Point mutations in an antibody Fv against a CBS domain-containing protein

The target is a CBS domain-containing protein from Actinomycetota, and the binder is an antibody Fv with a heavy chain (HC) and a light chain (LC), each numbered sequentially from its first residue.

Target sequence, possibly one domain of the whole protein: MKVKDIMTKRAVCIGPEASAQEAASKMRREKIGSLLVVNEEGKLLGIVTDRIIALDVAGKGLDPRQAKVNDFMEENIISISPEMDLAKAARLLEELEIRYLPVVRNDEVVGILSVSDIARFVQKFIDSIFVELTERVKKRERERR

Starting design, HC and LC: VH: EVKLVESEGGLVQPGSSMKFSCTASGFSISEYWMAWVRQVPGKGLEWVANIGIARGKTDYLDSLKSRFIISRDNAKNILYLQMSSLKSEDTATYYCARWSPSSTTGYWGQGTTLTVSS VL: DIVMTQSQKFMSTSVGDRVSVTCKASQNVKYFLAWYQQKPGQSPKALIYSAFQRYSGVPDRFTGSGSGTDFTLTINNVQSEDLAYFCQQYYNGRSTFGGGTKLEIK

Predicted structure:
Amino acid sequence: MKVKDIMTKRAVCIGPEASAQEAASKMRREKIGSLLVVNEEGKLLGIVTDRIIALDVAGKGLDPRQAKVNDFMEENIISISPEMDLAKAARLLEELEIRYLPVVRNDEVVGILSVSDIARFVQKFIDSIFVELTERVKKRERERR
Amino acid sequence: EVKLVESEGGLVQPGSSMKFSCTASGFSISEYWMAWVRQVPGKGLEWVANIGIARGKTDYLDSLKSRFIISRDNAKNILYLQMSSLKSEDTATYYCARWSPSSTTGYWGQGTTLTVSS
Amino acid sequence: DIVMTQSQKFMSTSVGDRVSVTCKASQNVKYFLAWYQQKPGQSPKALIYSAFQRYSGVPDRFTGSGSGTDFTLTINNVQSEDLAYFCQQYYNGRSTFGGGTKLEIK
């Protein structure tokens, strides 16, 4: 099982020249807490989060209309290959205490892997087991008659 | 092709100033972390200064921050290191470097030698 | 500043051997660690970033492992060149390097 098999292929992104207000508005519209900062070619430049905006824009008293994403984004980012083993990526999420890992091929963002993506995969696997067990019970009950 | 070329080094006297440039090709320096790293022959590498992707975010080795200035010209794709009040301990090979944890490539220039001697 | 320690300055080995170069950080740097190779008279060459990910074009005989404070570069099939290996941390703020480990080929 590889990262590419369960990752979210549509990563929500923003440009480096966008304002903090534009970033926060996009997070609000998309109902997400983080955005990948990419250039016009789709290359990953950084990440911005609602926490970063709260602490580094609002907390510093900066004007969110003037503060630009490239001035306060997190630039030190761990990214992963879409070919990485899913178990290794899950351990990396846990060890870094982060909710998302950008997925990058040849410097271009191809997706994002989240704790939620992994949780949904595990839940689908568990649900499949219960469907199979339920069908076995129903078959036995039909055969008793 | 990614390439980093440092300007020619030199021999200068203590107290002098000097400016190194690093011409980048094959990529835009505005999109990558850029740094200057130095090495005295036979010794380890020392991080001199870096400039982040974000505008104006710089960091320096504490002992150098009063004398060294890193800057860049994004239009010309050139990274600079302005060095002032040079001392004999600044004698080293200086490398221009591109690095990023999100990049599949890491590049260093060939280095340029500064000698500070009476 | 975060101090990076490579406790072995020199390691003797033979062509074809497997060698492990270690690096210790004075505080937790998570996965923000890189490894470099340097030949005498040449600039450093990047091998590993994010502790375990190879740069493009780097052979798979180089393997990075570890996290936090303890890191290892494993070199399989050692070649007959006199090479040095350096670790670098880049966790929040100013980056620092280990002192280097030089392989001596017998």
């Amino acid at each position: 099982m590889k990262v590419k098999d369960i990752m979210t292929k549509r990563a929500v992104c923003i440009g480096p020249e966008a304002s903090a207000q534009e970033a926060a508005s996009k997070m609000r519209r998309e109902k997400i807490g983080s955005l990948l900062v990419v250039n016009e070619e789709g290359k990953l430049l950084g990440i911005v989060t609602d926490r970063i905006i709260a602490l580094d824009v609002a907390g510093k008293g900066l004007d969110p209309r003037q503060a630009k994403v490239n001035d306060f984004m997190e630039e030190n980012i761990i990214s992963i290959s879409p070919e990485m083993d899913l178990a290794k990526a899950a351990r990396l999420l846990e060890e870094l205490e982060i909710r998302y890992l950008p997925v990058v091929r040849n410097d271009e963002v191809v997706g994002i892997l989240s704790v939620s993506d992994i949780a949904r995969f595990v839940q689908k696997f568990i649900d499949s087991i219960f469907v199979e067990l339920t069908e076995r019970v129903k078959k036995r009950e039909r055969e008793r008659r | 092709e990614v390439k980093l070329v440092e300007s020619e080094g030199g021999l200068v006297q203590p107290g002098s100033s000097m400016k190194f440039s690093c011409t980048a090709s094959g990529f835009s320096i505005s999109e990558y972390w850029m740094a200057w790293v130095r090495q005295v022959p036979g010794k380890g590498l020392e991080w001199v200064a870096n400039i982040g992707i974000a505008r104006g975010k710089t960091d320096y080795l504490d002992s150098l921050k009063s004398r060294f200035i890193i800057s860049r010209d994004n239009a010309k794709n050139i990274l600079y290191l302005q060095m002032s009040s040079l001392k004999s301990e600044d004698t080293a090979t200086y490398y221009c470097a591109r690095w990023s944890p999100s990049s599949t490539t890491g590049y260093w220039g060939q280095g340029t030698t500064l000698t500070v001697s009476s | 500043d975060i101090v990076m320690t490579q406790s072995q300055k020199f390691m003797s080995t033979s062509v074809g051997d497997r060698v492990s170069v270690t690096c210790k950080a004075s505080q937790n740097v998570k996965y923000f660690l890189a490894w470099y190779q340097q030949k005498p008279g040449q600039s450093p060459k990047a091998l590993i970033y994010s502790a375990f990910q190879r740069y493009s074009g780097v052979p798979d005989r180089f393997t990075g492992s570890g996290s936090g404070t303890d890191f290892t570069l494993t070199i399989n099939n050692v070649q007959s060149e006199d090479l040095a290996y350096f670790c670098q941390q880049y966790y929040n703020g100013r980056s620092t390097f280990g002192g280097g480990t030089k392989l001596e080929i017998k």

No experimental measurements enter this account; the structures and the effects on binding are all computational predictions.

The first design carries LC S50R. Its parent, a term used throughout for the best design so far, is here the starting design. S50 lies in CDR-L2 and makes only marginal contact with target I78. The S50R variant, set against the parent, is predicted to be a much weaker binder of the target. The model gives no reliable placement for R50, so there are no new contacts to interpret. A plausible reason is that a long, charged side chain is poorly accommodated where a small one sits near an isoleucine. The parent keeps S50.

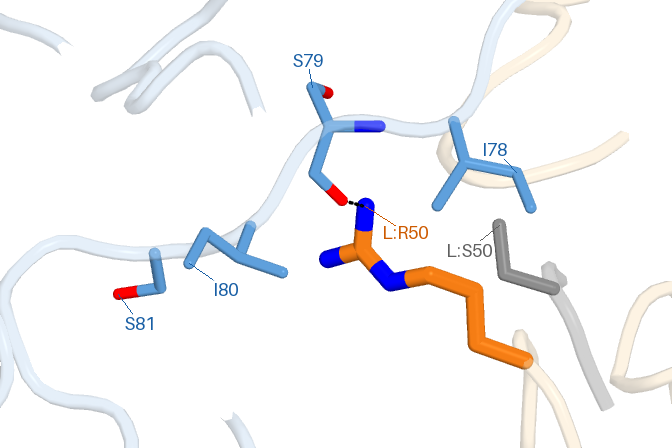
Close-up of LC S50R, with the old side chain in gray, the new one in orange and target residues I78, S79, I80 and S81 in blue. Throughout, dashed lines are the polar contacts of just the one model drawn; the discussion ignores those that don't recur across predictions.

The next design carries LC F32Y. F32, in CDR-L1, rests against target N76 and I78. When F32Y is introduced, the complex with the target is predicted to be tighter. Y32 keeps both of these contacts and its side chain adds a hydrogen bond to the backbone of N76, while HC W33 also comes into contact with N76. The likely benefit is that tyrosine retains the aromatic ring and adds a polar group beside a polar stretch of the target. The mutation is carried forward, so the parent now has Y32.

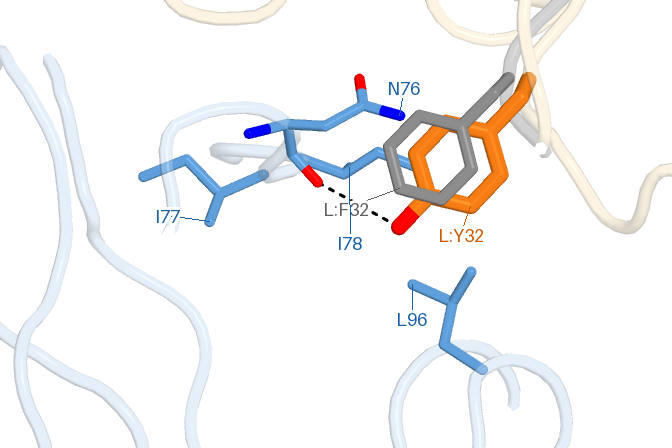
Close-up of LC F32Y with target residues N76, I77, I78 and L96.

HC S100Q changes a CDR-H3 residue. In the parent, S100 has no consistent contact with the target. By prediction, S100Q seems to help binding. The Q100 side chain hydrogen-bonds to target K43 and to the backbone of L44, and HC S103 gains a hydrogen bond to D107. The longer amide side chain probably reaches polar groups that serine cannot. Q100 joins Y32 in the parent.

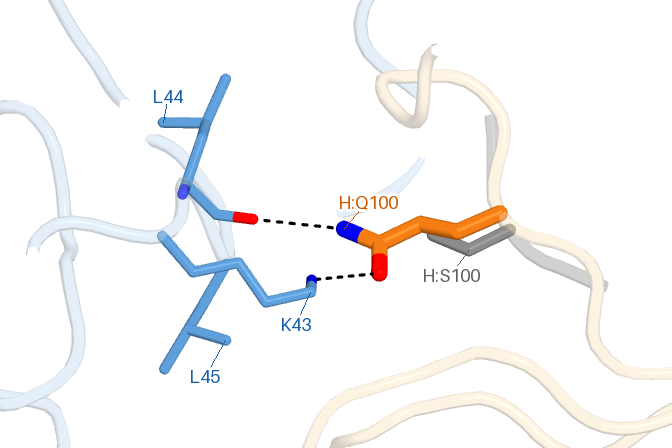
Close-up of HC S100Q with target residues K43, L44 and L45.

LC F52T is a mutation in CDR-L2. F52 lies against target M84, K88 and L92, a largely hydrophobic group. When F52T is introduced into the parent, predicted binding to the target declines sharply. T52 has no reliable modelled placement, so its contacts cannot be described. The result is consistent with the loss of a large aromatic surface next to M84 and L92, which the smaller threonine cannot replace. F52 is retained.

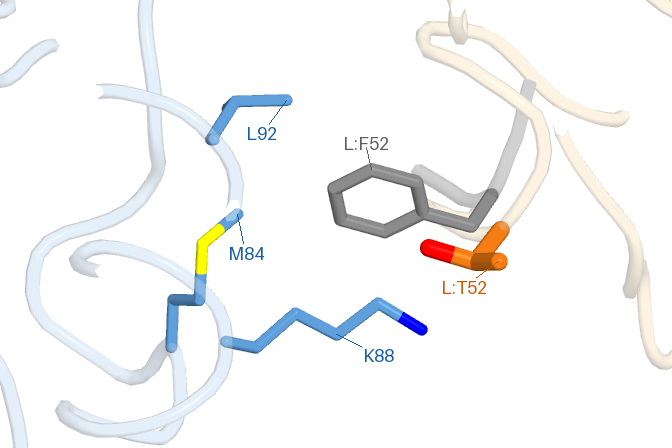
Close-up of LC F52T, the variant laid onto the earlier design's pose, with target residues M84, K88 and L92.

HC K57R exchanges one basic residue for another in CDR-H2, where K57 only grazes target M73 and E75. As long as K57R is included, the binder is expected to track the parent closely. This is despite a richer set of modelled contacts: R57 forms a salt bridge with E75, lies against it, and hydrogen-bonds through its side chain to the backbone of M73. Perhaps lysine already supplies much of the useful positive charge near E75. The parent is unchanged and keeps K57.

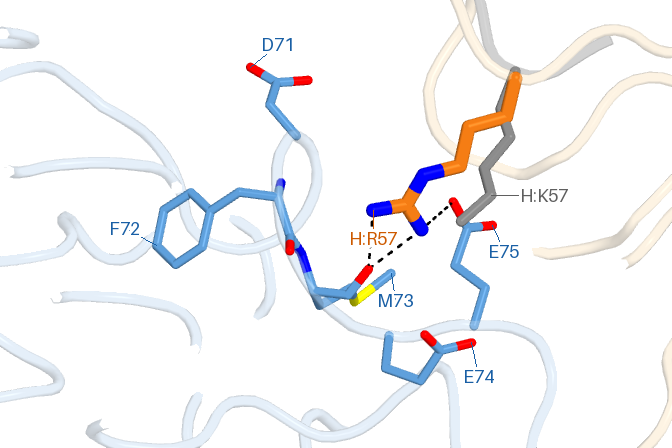
Close-up of HC K57R with target residues D71, F72, M73, E74 and E75.

HC T104H falls in CDR-H3. T104 hydrogen-bonds to target D107 through both its backbone and its side chain. The T104H variant, set against the parent, is predicted to be a much weaker binder of the target. H104 sits against N106 instead, and both hydrogen bonds to D107 disappear. Two others, from the HC E31 backbone and the HC Q100 side chain to K43, are lost as well. The bulkier histidine probably does not fit the place threonine occupies. T104 stays.

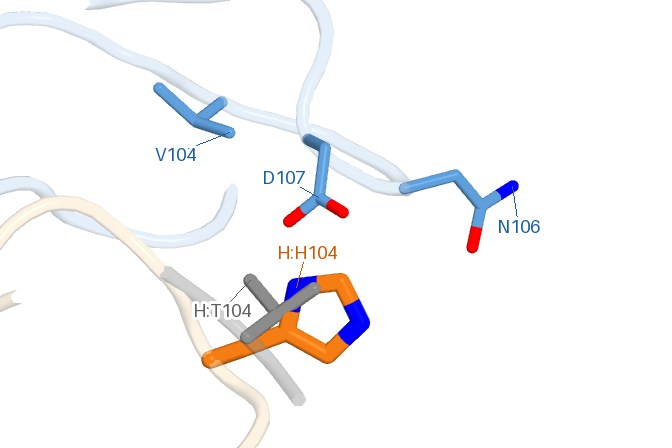
Close-up of HC T104H with target residues V104, N106 and D107.

HC R98M replaces a charged residue in CDR-H3 with a neutral, hydrophobic one. R98 has only slight contact with target D107. When R98M is introduced, the complex with the target is predicted to be no different. M98 makes no lasting contact with the target. Elsewhere, HC K57 gains a hydrogen bond to the backbone of M73, while LC Q53 loses its contact with M84. R98 probably contributes little because it engages D107 so weakly. The parent keeps it.

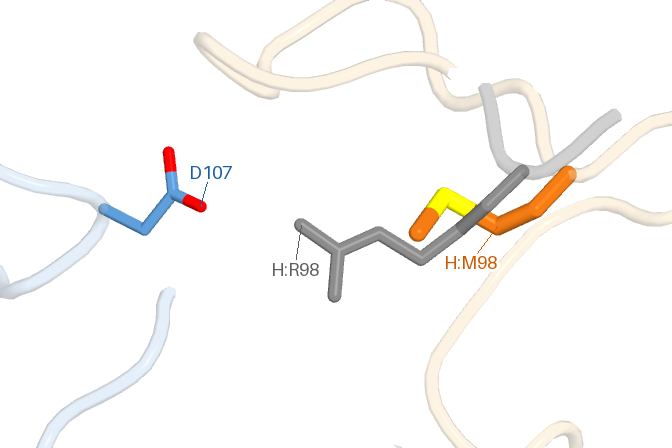
Close-up of HC R98M with target residue D107.

HC Q100N returns to the position changed earlier in CDR-H3. Q100 hydrogen-bonds to target K43 and to the backbone of L44. By prediction, Q100N seems to hurt binding severely. N100 loses both hydrogen bonds and only just reaches L44. HC K57 and S102 gain contacts with M73 and L44, but the E31 backbone loses its hydrogen bond to K43 and the T104 side chain loses its own to D107. Asparagine carries the same amide on a shorter side chain, so reach is the likely difference. Q100 remains in the parent.

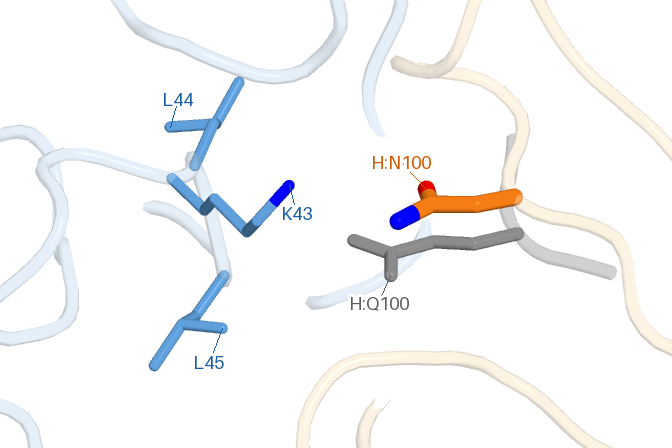
Close-up of HC Q100N with target residues K43, L44 and L45.

HC G52R puts a long, basic side chain in CDR-H2, where G52 has slight contact with target E75. When G52R is introduced into the parent, predicted binding to the target improves. R52 lies against E75, and the backbone of HC R55 gains a hydrogen bond to D71. In exchange, HC I53 loses its contact with E75 and Q100 loses its hydrogen bond to the L44 backbone. Positive charge beside an acidic residue is a likely source of the gain. The mutation is kept, and the parent now combines LC Y32 with HC Q100 and R52.

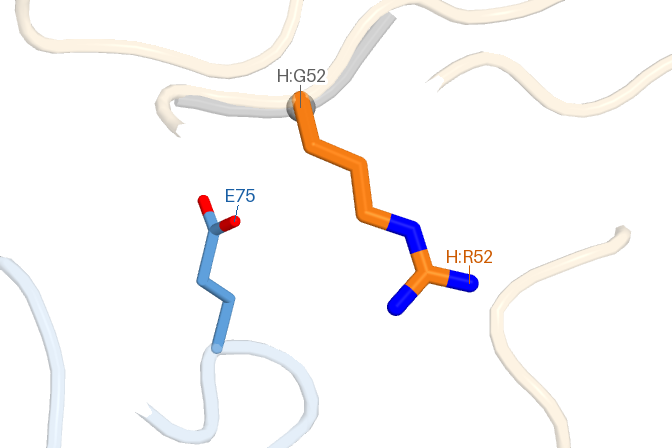
Close-up of HC G52R with target residue E75.

HC W33K alters CDR-H1. W33 hydrogen-bonds to target E75 and lies against both E75 and N76. As long as W33K is included, the binder is expected to underperform the parent by a wide margin. K33 scarcely meets E75. HC S102 gains a hydrogen bond to D107, but backbone hydrogen bonds from E31 to K43 and from R55 to D71 are lost, as is the contact between P101 and N76. Lysine's charge suits E75 in principle, yet it probably cannot replace tryptophan's broad aromatic surface. W33 stays.

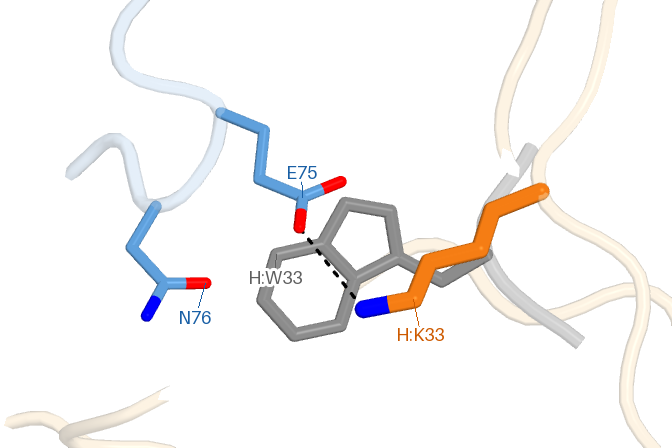
Close-up of HC W33K with target residues E75 and N76.

LC Y90G removes a whole side chain from CDR-L3. The recorded contact of Y90 is a hydrogen bond from its backbone to target N76. The Y90G variant, set against the parent, is predicted to be a weaker binder of the target. G90 keeps that hydrogen bond, so the local contact does not explain the decline. LC Y32 and S50 gain contacts with N76 and I78, while HC R55, Q100 and T104 lose hydrogen bonds to D71, K43 and D107. Glycine's added flexibility may unsettle the loop, but this is uncertain. Y90 is retained.

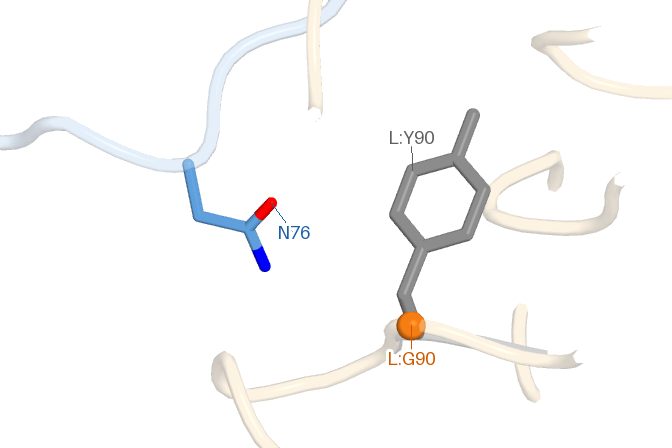
Close-up of LC Y90G with target residue N76.

LC Y32S revisits CDR-L1. In the current parent, Y32 lies against target N76 and I78, though its earlier hydrogen bond to N76 is no longer seen. When Y32S is introduced, the complex with the target is predicted to be weaker. S32 makes no lasting contact, and the LC Y90 backbone loses its hydrogen bond to N76. Serine keeps a hydroxyl but not the ring, which suggests that aromatic surface matters here. The parent keeps Y32.

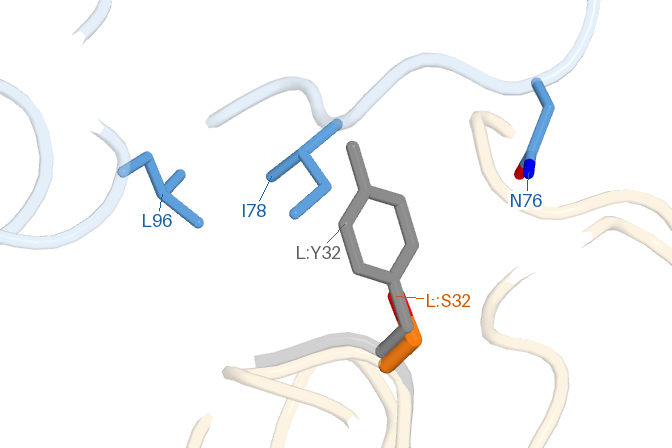
Close-up of LC Y32S with target residues N76, I78 and L96.

HC Y32W swaps one aromatic residue for a larger one in CDR-H1, where Y32 lies against target K43. By prediction, Y32W seems not to matter for binding. W32 keeps the contact with K43 and adds one with D107. Both rings cover K43, which may be why the exchange is neutral. Y32 stays.

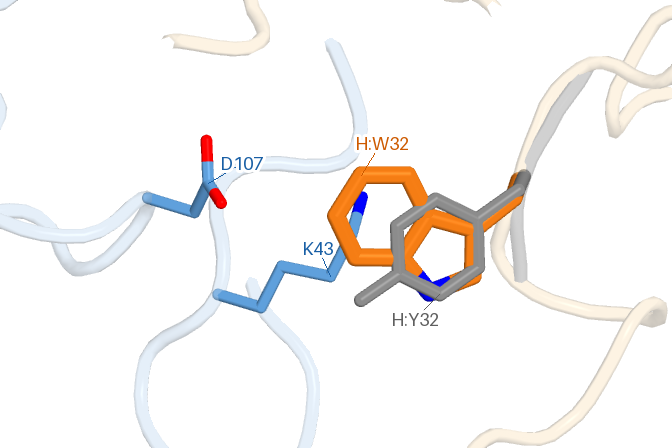
Close-up of HC Y32W with target residues K43 and D107.

LC Y49L changes a framework residue that has slight contact with target S79. When Y49L is introduced into the parent, predicted binding to the target holds steady. L49 makes no lasting contact. HC T104 loses both hydrogen bonds to D107, but HC T105 gains one, so D107 is still engaged. The small role of Y49 at the interface fits the neutral result. The parent is unchanged.

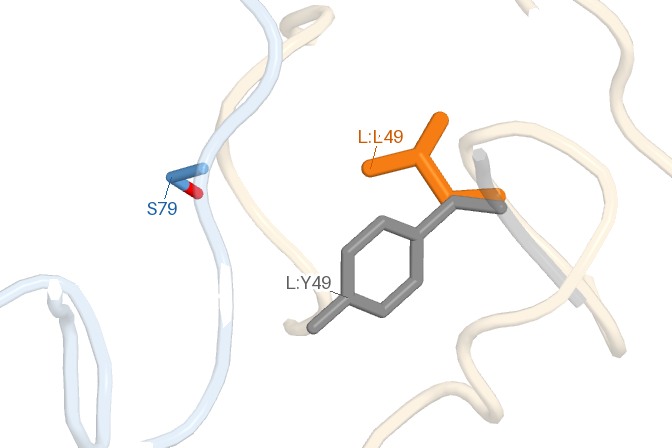
Close-up of LC Y49L with target residue S79.

The best design is therefore the starting design with LC F32Y and HC S100Q/G52R, and it is predicted to be a much stronger binder than the starting design.

Final design, HC and LC: VH: EVKLVESEGGLVQPGSSMKFSCTASGFSISEYWMAWVRQVPGKGLEWVANIRIARGKTDYLDSLKSRFIISRDNAKNILYLQMSSLKSEDTATYYCARWQPSSTTGYWGQGTTLTVSS VL: DIVMTQSQKFMSTSVGDRVSVTCKASQNVKYYLAWYQQKPGQSPKALIYSAFQRYSGVPDRFTGSGSGTDFTLTINNVQSEDLAYFCQQYYNGRSTFGGGTKLEIK

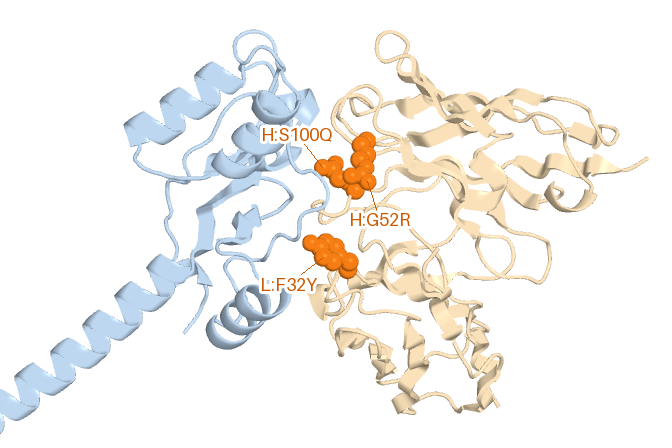
The whole final complex, with the target in pale blue, the binder in pale orange and the side chains that differ from the starting design as orange spheres.

Taken together, the predictions favor a binder that meets this target with aromatic surface and well-placed polar or basic groups. LC position 32 favors an aromatic residue against N76 and I78, with tyrosine ahead of phenylalanine and serine too small. HC W33 and LC F52 also appear to need their large rings, the first over E75 and N76, the second against M84 and L92. HC position 100 favors glutamine, long enough to reach K43; asparagine falls short. HC position 52 favors arginine beside E75, but charge alone is no substitute for tryptophan at HC 33. HC T104 is best left alone, although its hydrogen bonds to D107 may not be essential when a neighbor can engage the same residue. LC S50 is best kept small, and LC Y90 is best kept too, for reasons the contacts leave open. HC positions 32, 57 and 98 and LC position 49 tolerate the single substitutions tried, so added contacts there promise little. The changes to avoid are those that strip aromatic surface from the center of the interface, shorten the side chain at HC 100, or force bulk into LC 50 or HC 104.